# Designing a minibinder against TsaE

The target was TsaE, a tRNA threonylcarbamoyladenosine biosynthesis protein from an Armatimonadota bacterium. The binding site took in a strand near its N-terminus, the helix that follows, and neighbouring strands, loops and helical segments from the far end of the chain.

Target sequence: MKDASRLFVYTSSPEETEELGRQLAEGLQPGTVIALTGELGSGKTTLTKGIARGLQVSDLIHSPTFTLIHEHMGRIPLYHFDLFRLGTPQEIEDLDCDRYFYGSGITVIEWAEKIPDLLPPDHLEVHISCEDSVRRFEIEATGEKSRESLARFRSAMGDMSDSMRHGETISDE

Starting binder, 77 residues: SSRELRRALAKIRAVAKKMRAQGPNPSEELVQQFKSYLREFIAIASAGEMDDEKHKIIVELMKLLHEMGVSRIVVPN

Structure prediction before any mutation:
């Protein structure tokens, strides 16, 4: 069975990873949660910078390691979680995640594997793997809203093309 | 199949070699051939499940494309 809920994207540079995030943001609806998983240095924050750019966030994006959450104003609010240092179940309870996950902003969660039971049933999951400069983004929609966002993203990527001189993106629709 | 995908990659490598031989401004015919073979590769890669062998072949393609100035591929599933 063909799984319209899953997409693989390969990039070969941080600049392309940031552009991927920008394009992904164009299809996101208010209230969407994006769960990022992958090794340290895989590109989670780079992708988040792209998403922030697509949401017209003017703040500098950096990992909210110690504060766990940063809130940013954009055309849709961006809630940036970094759970790398999350240590205890009490810390999770103190986050009041439902306010973000079921609100109207875009929530991006780095190290989301720390809270699998708290993620909303309907979210976009992005697993990032790497080999040298190549990154693979496995993007999975787990519900109807996330499937719509993924479909918009696929459409926005357009036909495959390249520019030997301009760095144009190649994609298959 | 992995065999089909490797065959498609081989066609892309061959065209890329011809394009390099023409220098920085290869003929429009070669550029269109390259794009056509790349679309074929992606269509084959999109069929069936993603597995480790398919992933390895796509990584090989990405390294070639990086040399050619193409920086991103989308593989629908």
């Amino acid at each position: 069975m063909k799984d319209a809920s899953r997409l693989f994207v390969y990039t070969s540079s941080p600049e392309e990873t940031e552009e991927l995030g920008r394009q992904l943001a164009e299809g996101l609806q208010p209230g969407t949660v994006i769960a990022l998983t992958g090794e340290l240095g895989s590109g989670k924050t780079t992708l988040t910078k792209g998403i922030a750019r697509g949401l017209q966030v003017s703040d500098l994006i950096h990992s909210p390691t110690f504060t766990l959450i940063h809130e940013h104003m954009g055309r849709i609010p961006l809630y940036h979680f970094d759970l790398f240092r999350l240590g205890t179940p009490q810390e999770i309870e103190d986050l009041d995640c439902d306010r973000y996950f079921y609100g109207s902003g875009i929530t991006v969660i780095e190290w989301a594997e720390k809270i699998p039971d708290l993620l909303p049933p309907d979210h976009l999951e992005v697993h990032i793997s790497c080999e040298d400069s190549v990154r693979r983004f496995e993007i999975e929609a787990t519900g109807e809203k996330s499937r719509e966002s993924l479909a918009r993203f696929r459409s926005a990527m357009g036909d495959m093309s390249d520019s030997m001189r301009h760095g144009e993106t190649i994609s298959d629709e | 199949s992995s065999r089909e995908l490797r065959r498609a990659l081989a066609k892309i490598r061959a065209v890329a070699k011809k394009m390099r031989a023409q220098g920085p401004n290869p003929s429009e015919e070669l550029v269109q051939q390259f794009k056509s073979y790349l679309r074929e590769f992606i269509a084959i890669a999109s069929a069936g499940e993603m597995d480790d062998e398919k992933h390895k072949i796509i990584v090989e393609l990405m390294k070639l494309l990086h040399e050619m100035g193409v920086s991103r591929i989308v593989v629908p599933n």

All structures and effects on binding described here were computed rather than measured.

In the starting model, the binder's third helix lay over target Tyr10 and Val134. Its tail ran alongside the target's strand, with binder Ile73 and Val75 making backbone hydrogen bonds to target Tyr10 and Phe8, respectively. Each mutant was made from the working design, meaning the best binder found up to that point.

1. The Arg39Glu and Ile58Thr mutant probably bound far less strongly than the starting design, according to the prediction. Binder Arg39, in helix 2, had rested against target Met160, and Ile58, in helix 3, against target Tyr10. The mutant could not be placed reliably on the target. A small, polar threonine may have been a poor partner for the aromatic ring, but the charge reversal at 39 could also have been responsible.

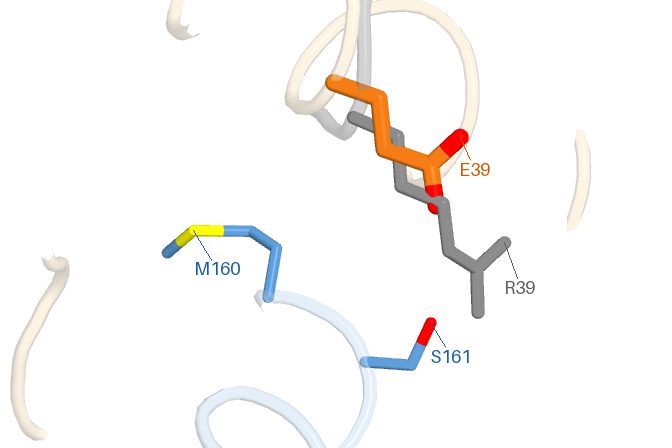
Arg39Glu is shown near target Met160 and Ser161, with the old side chain in gray, the new one in orange and target residues in blue. Dashes in these pictures mark polar contacts in a single prediction; the text counts only contacts that most of the models share.

2. With Met50Leu and Arg72Lys, the mutant was predicted to be a much worse binder than the working design. Binder Met50, in a loop, had touched target Phe8. Arg72, in the binder's tail, had lain against target Val9, Thr11 and Met157 and hydrogen-bonded to Gln23. No dependable arrangement emerged for the mutant. Lysine keeps arginine's charge but has less reach and fewer hydrogen-bond donors, a possible cost that could not be separated from the change at 50.

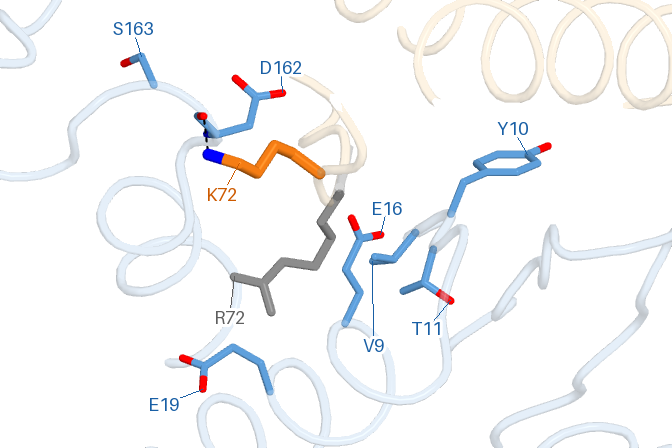
Arg72Lys is shown with target residues including Val9, Thr11, Glu16 and Glu19.

3. When Asn25Ser and Met50Ile were made, predicted binding went down. Binder loop position 25 had no lasting contact with the target in either form, and Ile50 met target Phe8 as methionine had. Elsewhere, binder Asn77 lost its backbone hydrogen bond to target Asp3. The stiffer, branched isoleucine may have fitted the ring less well, though neither substitution was tested alone.

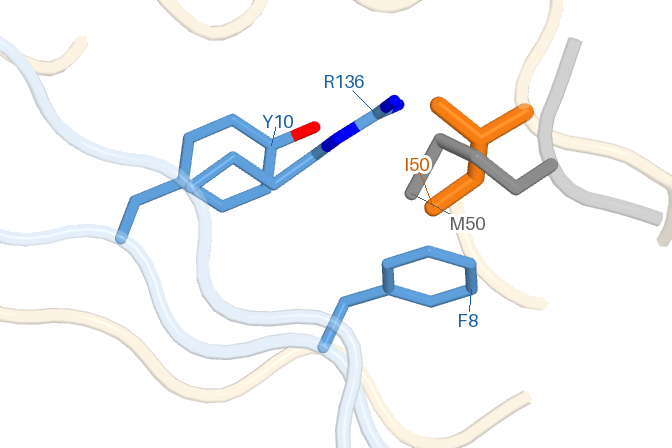
Met50Ile is shown beside target Phe8, Tyr10 and Arg136.

4. Set against the working design, Ser71Asp was predicted to bind tighter, and it was carried forward. This residue, in the loop leading into the binder's strand, kept its backbone pairing with target Ser12. It gave up a hydrogen bond to target Glu16, while gaining a side-chain hydrogen bond with Ser12 and another link to target Ser161. Aspartate is a good hydrogen-bond acceptor, which may have outweighed the fading contacts of binder Arg39 with target Met160 and binder His66 with target Ser12.

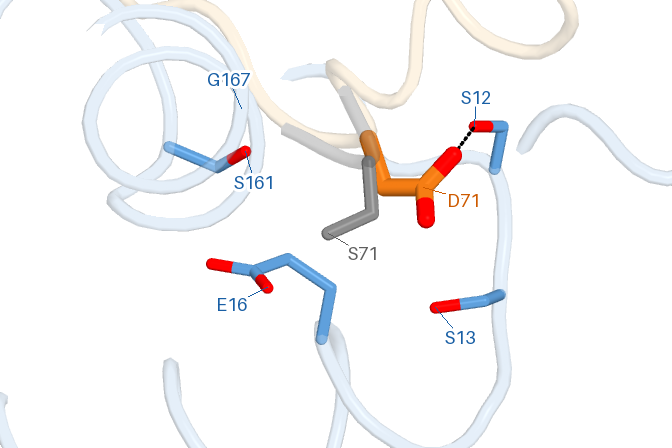
Ser71Asp is shown with target Ser12, Ser13, Glu16, Ser161 and Gly167.

5. The Met62Ser and Val75Tyr mutant showed much poorer computed binding. From helix 3, binder Met62 had covered target Tyr10, Thr11 and Val134, while Val75, in the binder's strand, had paired with target Phe8 and leaned on Tyr10. The mutant's placement was too uncertain to interpret. Serine could have left a hollow and tyrosine could have crowded the strand, and either might have disturbed the fit around target Tyr10.

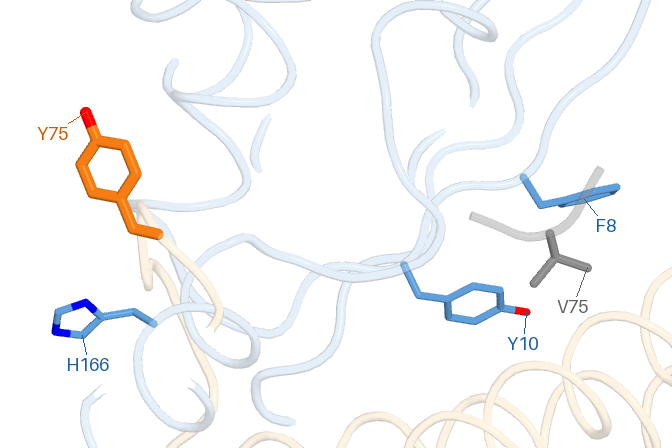
Val75Tyr is laid onto the earlier design's pose, beside target Phe8, Tyr10 and His166.

6. The Lys35Ser and Lys63Leu mutant was expected to bind far less strongly. Binder Lys35, in helix 2, had touched target Met160, and Lys63, in helix 3, had formed a salt bridge with target Asp132. Leucine cannot supply that charge pairing, which offered one explanation. With both lysines gone and no trustworthy model of the complex, the cause remained open.

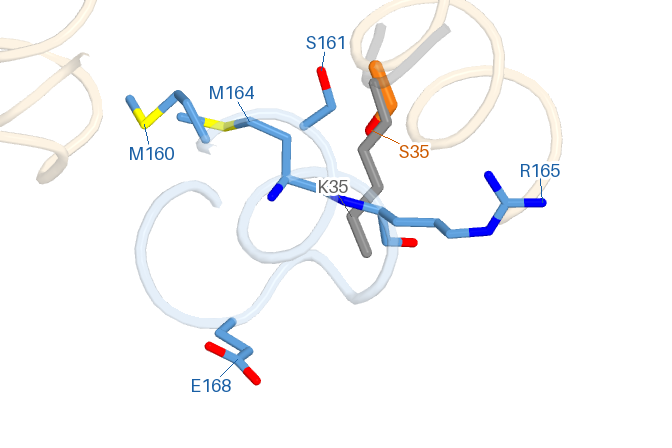
Lys35Ser is shown near target Met160, Ser161, Met164, Arg165 and Glu168.

7. Arg72Leu alone gave a much worse predicted binder than the working design. Here the arginine had formed a salt bridge with target Glu16, a hydrogen bond to Gln23 and a backbone bond with Ser161, besides touching Val9. The mutant found no convincing position on the target. Leucine's side chain has neither a charge nor a hydrogen-bond donor, so the result suggested that polar links to the target's helix helped hold the tail.

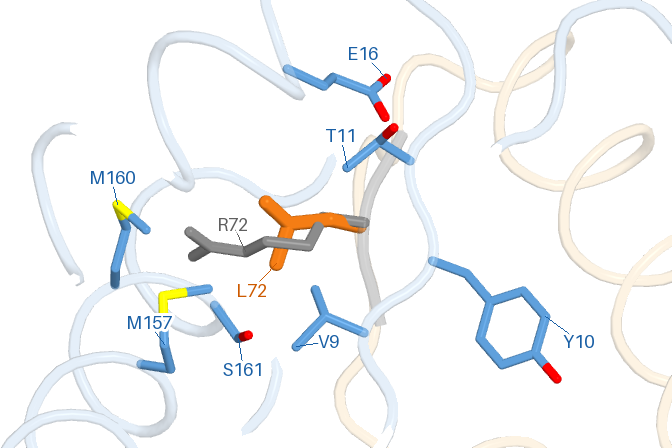
Arg72Leu is shown with target residues including Val9, Glu16, Met157 and Ser161.

8. With His66Lys in the binder, modelled binding fell. The histidine, in helix 3, had only grazed target Ser12, whereas lysine hydrogen-bonded to that residue's backbone. Binder Lys35 and Arg39 also picked up contacts with target Met164 and Ser161, respectively, while binder Asn77 lost its backbone bond to target Asp3. This mixture of gains and losses did not clearly explain the decline.

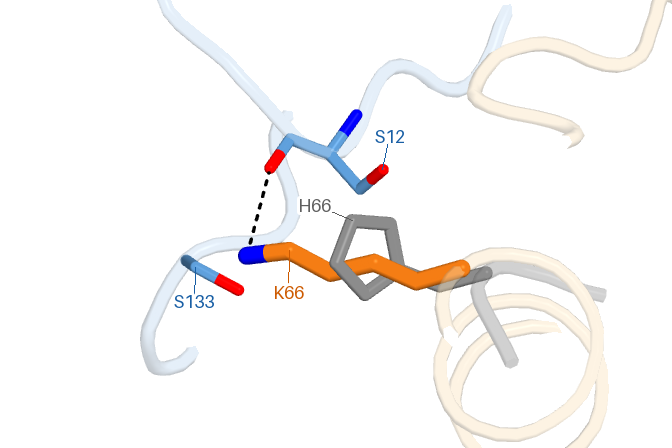
His66Lys is shown beside target Ser12 and Ser133.

9. Compared with the working design, Ile58Val was predicted to bind more weakly. Both side chains reached from helix 3 to target Tyr10, and no other contact changed. Valine is isoleucine with one carbon fewer, so it plausibly covered less of the aromatic ring while still touching it.

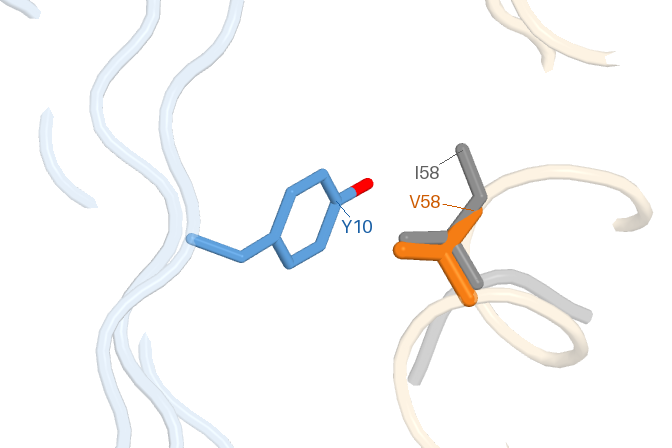
Ile58Val is shown beside target Tyr10.

10. The Val70Ile and Asn77Met mutant showed better predicted binding and became the working design. Binder loop position 70 stayed against target Met164. At the binder's tip, methionine kept the contact with target Phe8 but lost the backbone bond to Asp3. In helix 2, binder Lys35 gained a contact with target Met164, and Ile42 with target Met160. Both substitutions put more nonpolar surface beside nonpolar partners, a likely benefit that could not be assigned to either alone.

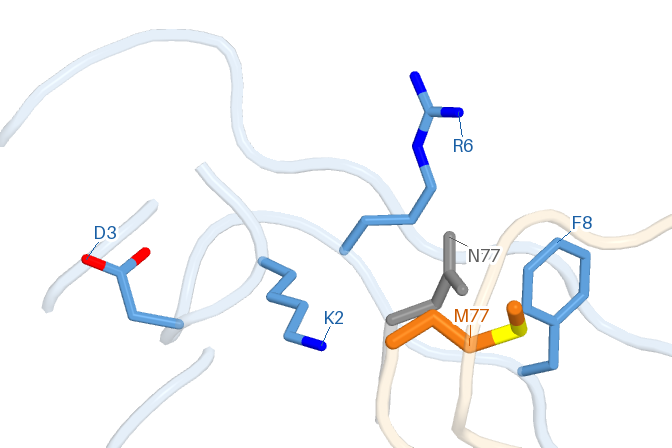
Asn77Met is shown with target Lys2, Asp3, Arg6 and Phe8.

11. The Ser46Asn and Arg72Leu mutant probably bound far less strongly, going by the model. Binder Ser46, in helix 2, had no persistent target partner, whereas Arg72 still held its salt bridge to target Glu16 and hydrogen bond to Gln23. The new contacts could not be established. Since Arg72Leu had already been damaging alone, it seemed the likelier cause.

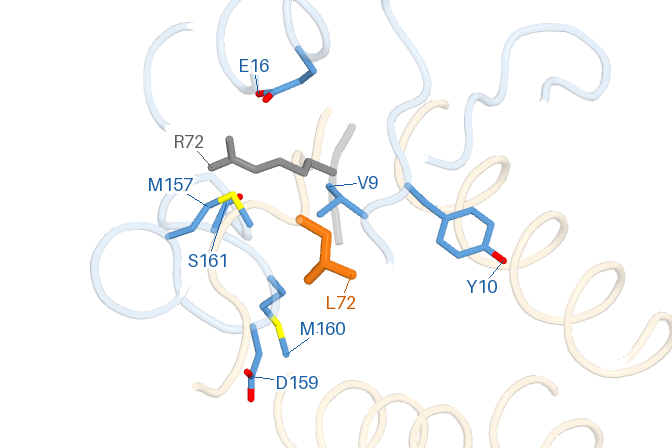
Arg72Leu is laid onto the earlier design's pose, near target residues including Val9, Glu16 and Met157.

12. Met62Val with Val74Ile made a much worse predicted binder than the working design. The shorter Val62 still reached target Tyr10 and Val134 but no longer Thr11. Binder strand position 74 left target Val9 and Met157 and paired with the backbone of Tyr10, suggesting that the strand had slipped. Binder Asp71 lost its hydrogen bonds to target Ser12 and sat close to the like charge of target Glu16. Repulsion and thinner packing may both have contributed, despite new contacts from binder Val59 and His66.

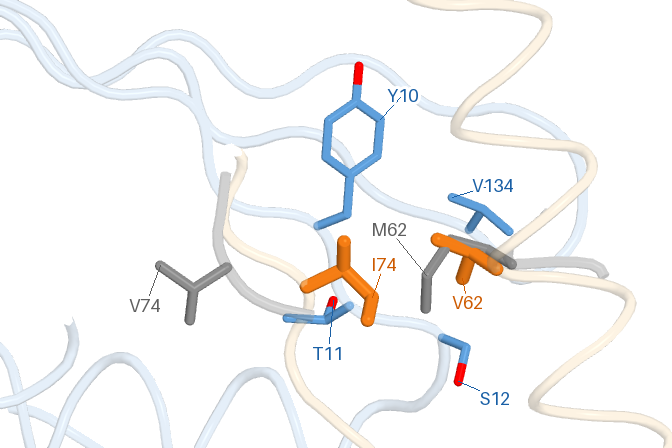
Val74Ile and Met62Val are shown with target Tyr10, Thr11, Ser12 and Val134, with the old binder laid onto the new pose.

13. When Arg72Leu was made alone in this working design, predicted binding dropped sharply. Leucine lay against target Val9, Thr11, Glu16 and Met157, but the salt bridge to Glu16 and hydrogen bond to Gln23 were gone. The binder also shifted, and its Ile42 parted from target Met160. Nonpolar contact in the same spot apparently could not replace arginine's polar interactions.

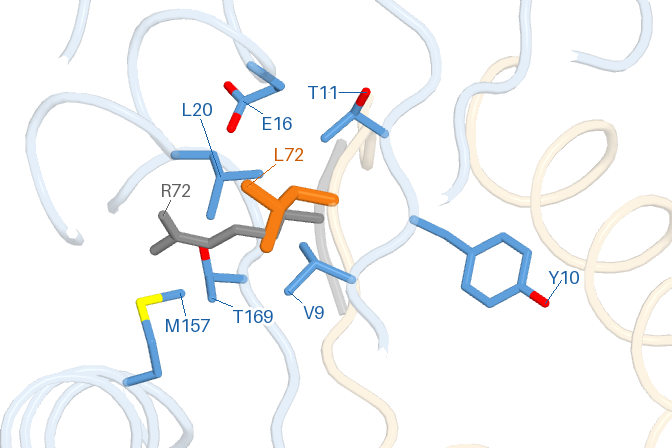
Arg72Leu is shown with target residues including Val9, Thr11, Glu16, Leu20 and Met157.

14. Against the working design, the Asp71Ser and Pro76Ile mutant was computed to bind tighter, and both substitutions were kept. The restored Ser71 hydrogen-bonded to target Glu16 in place of Ser12. In the binder's strand, Pro76 had touched target Arg154, whereas Ile76 paired with the backbone of target Phe8 and leaned on Tyr10. The binder moved, bringing its Ile73 against target Glu19 and Leu20 and drawing its Arg72 away from target Val9 and Glu16. Unlike proline, isoleucine has a backbone NH for strand pairing, and serine may have avoided repulsion from Glu16, but their separate contributions were unknown.

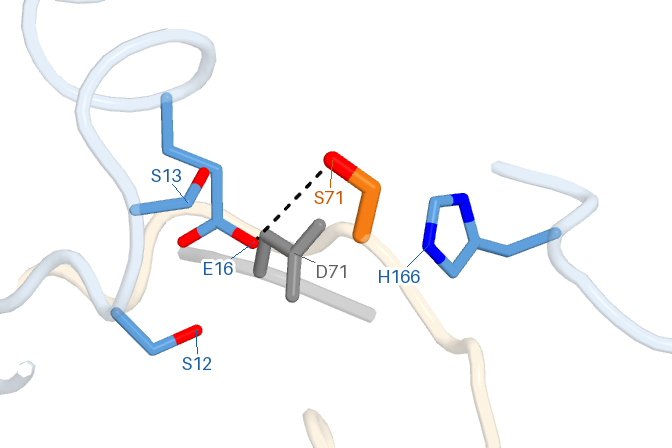
Asp71Ser is shown with target Ser12, Ser13, Glu16 and His166.

15. The Val74Ile mutant showed essentially unchanged predicted binding, so valine stayed. Both residues made the same backbone hydrogen bond with target Tyr10, and binder Met77 gained a hydrogen bond to target Lys2 without evident benefit. Position 74 now seemed to work through its backbone, leaving an extra side-chain carbon little to do.

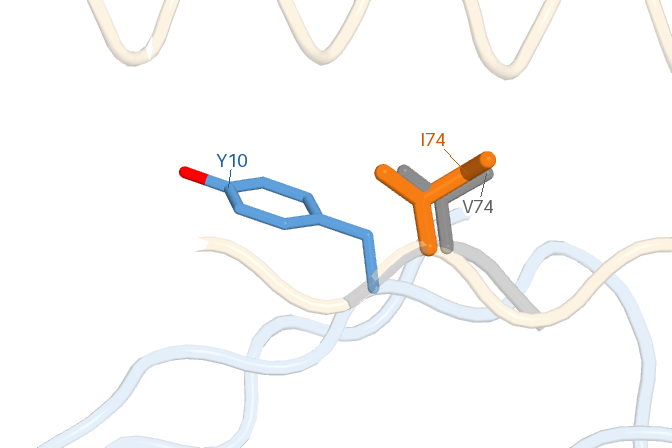
Val74Ile is shown beside target Tyr10.

16. The Asn25Gln and Ile58Phe mutant was expected to bind much less strongly. Binder position 25 again had no stable contact. Phe58 still met target Tyr10, but binder Ile76 lost its own contact with that residue. The bulky ring may have crowded out its neighbour, although an effect of Asn25Gln could not be excluded.

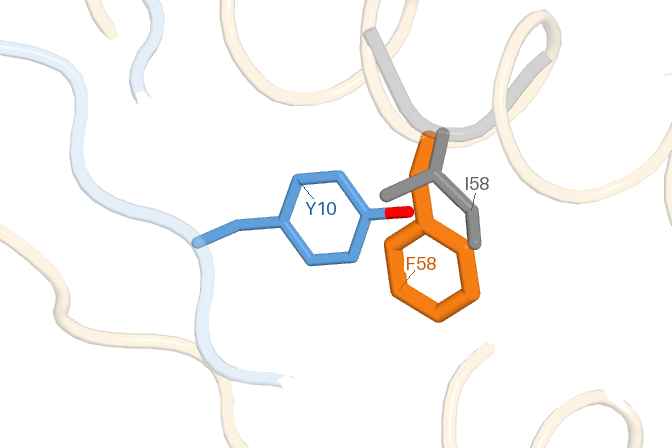
Ile58Phe is shown beside target Tyr10.

17. With Gly48Asp and His55Tyr, the mutant was modelled as a worse binder than the working design. Binder loop position 48 went from brushing target Lys2 to hydrogen-bonding with it. In helix 3, Tyr55 stayed against target Tyr10 and Arg136 but lacked histidine's hydrogen bond to Tyr10. Losing that bond may have mattered, as may losing a flexible glycine from the loop.

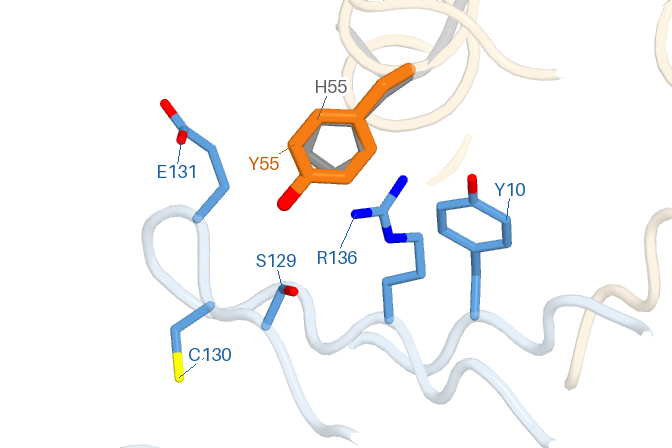
His55Tyr is shown with target Tyr10, Ser129, Cys130, Glu131 and Arg136.

The best design overall was mutant 14, which had a confidently modelled interface and was predicted to bind far better than the start. Because position 71 had returned to serine, its net substitutions were Val70Ile, Pro76Ile and Asn77Met.

Final binder: SSRELRRALAKIRAVAKKMRAQGPNPSEELVQQFKSYLREFIAIASAGEMDDEKHKIIVELMKLLHEMGISRIVVIM

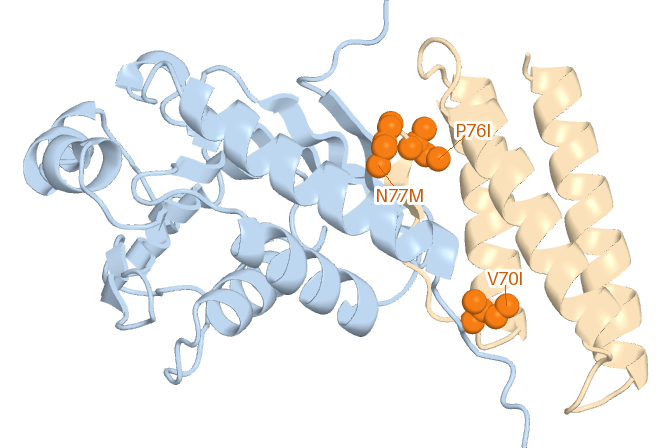
The final complex is shown with the target in pale blue, the binder in pale orange and side chains that differ from the start as orange spheres.

The predictions favored a binder that surrounded target Tyr10 with closely fitting side chains. From helix 3, His55 supplied a hydrogen bond, Ile58 a medium-sized nonpolar surface and Met62 a long, flexible reach. Binder Met50 covered target Phe8, Val59 met target Val134, and the positive Lys63 paired with target Asp132. Mutants with smaller or bulkier residues at 58, or shorter ones at 62, all fared worse, although only Ile58Val was tested alone.

They also favored a tail that paired with the target's strand, ultimately through the backbones of binder Val74 and Ile76, with no proline at 76. Nonpolar Ile73 and Val75 lay against target Leu20, Leu7, Val9 and Met157. The preferred residue at binder position 71 seemed to depend on the tail's alignment: aspartate helped while it could bond to target Ser12, whereas neutral serine partnered target Glu16 after the shift. Replacing binder Arg72 was consistently costly before that shift and untested afterwards, when it touched only target Met164. The predictions therefore supported keeping that arginine, and avoiding both gaps and extra bulk around target Tyr10.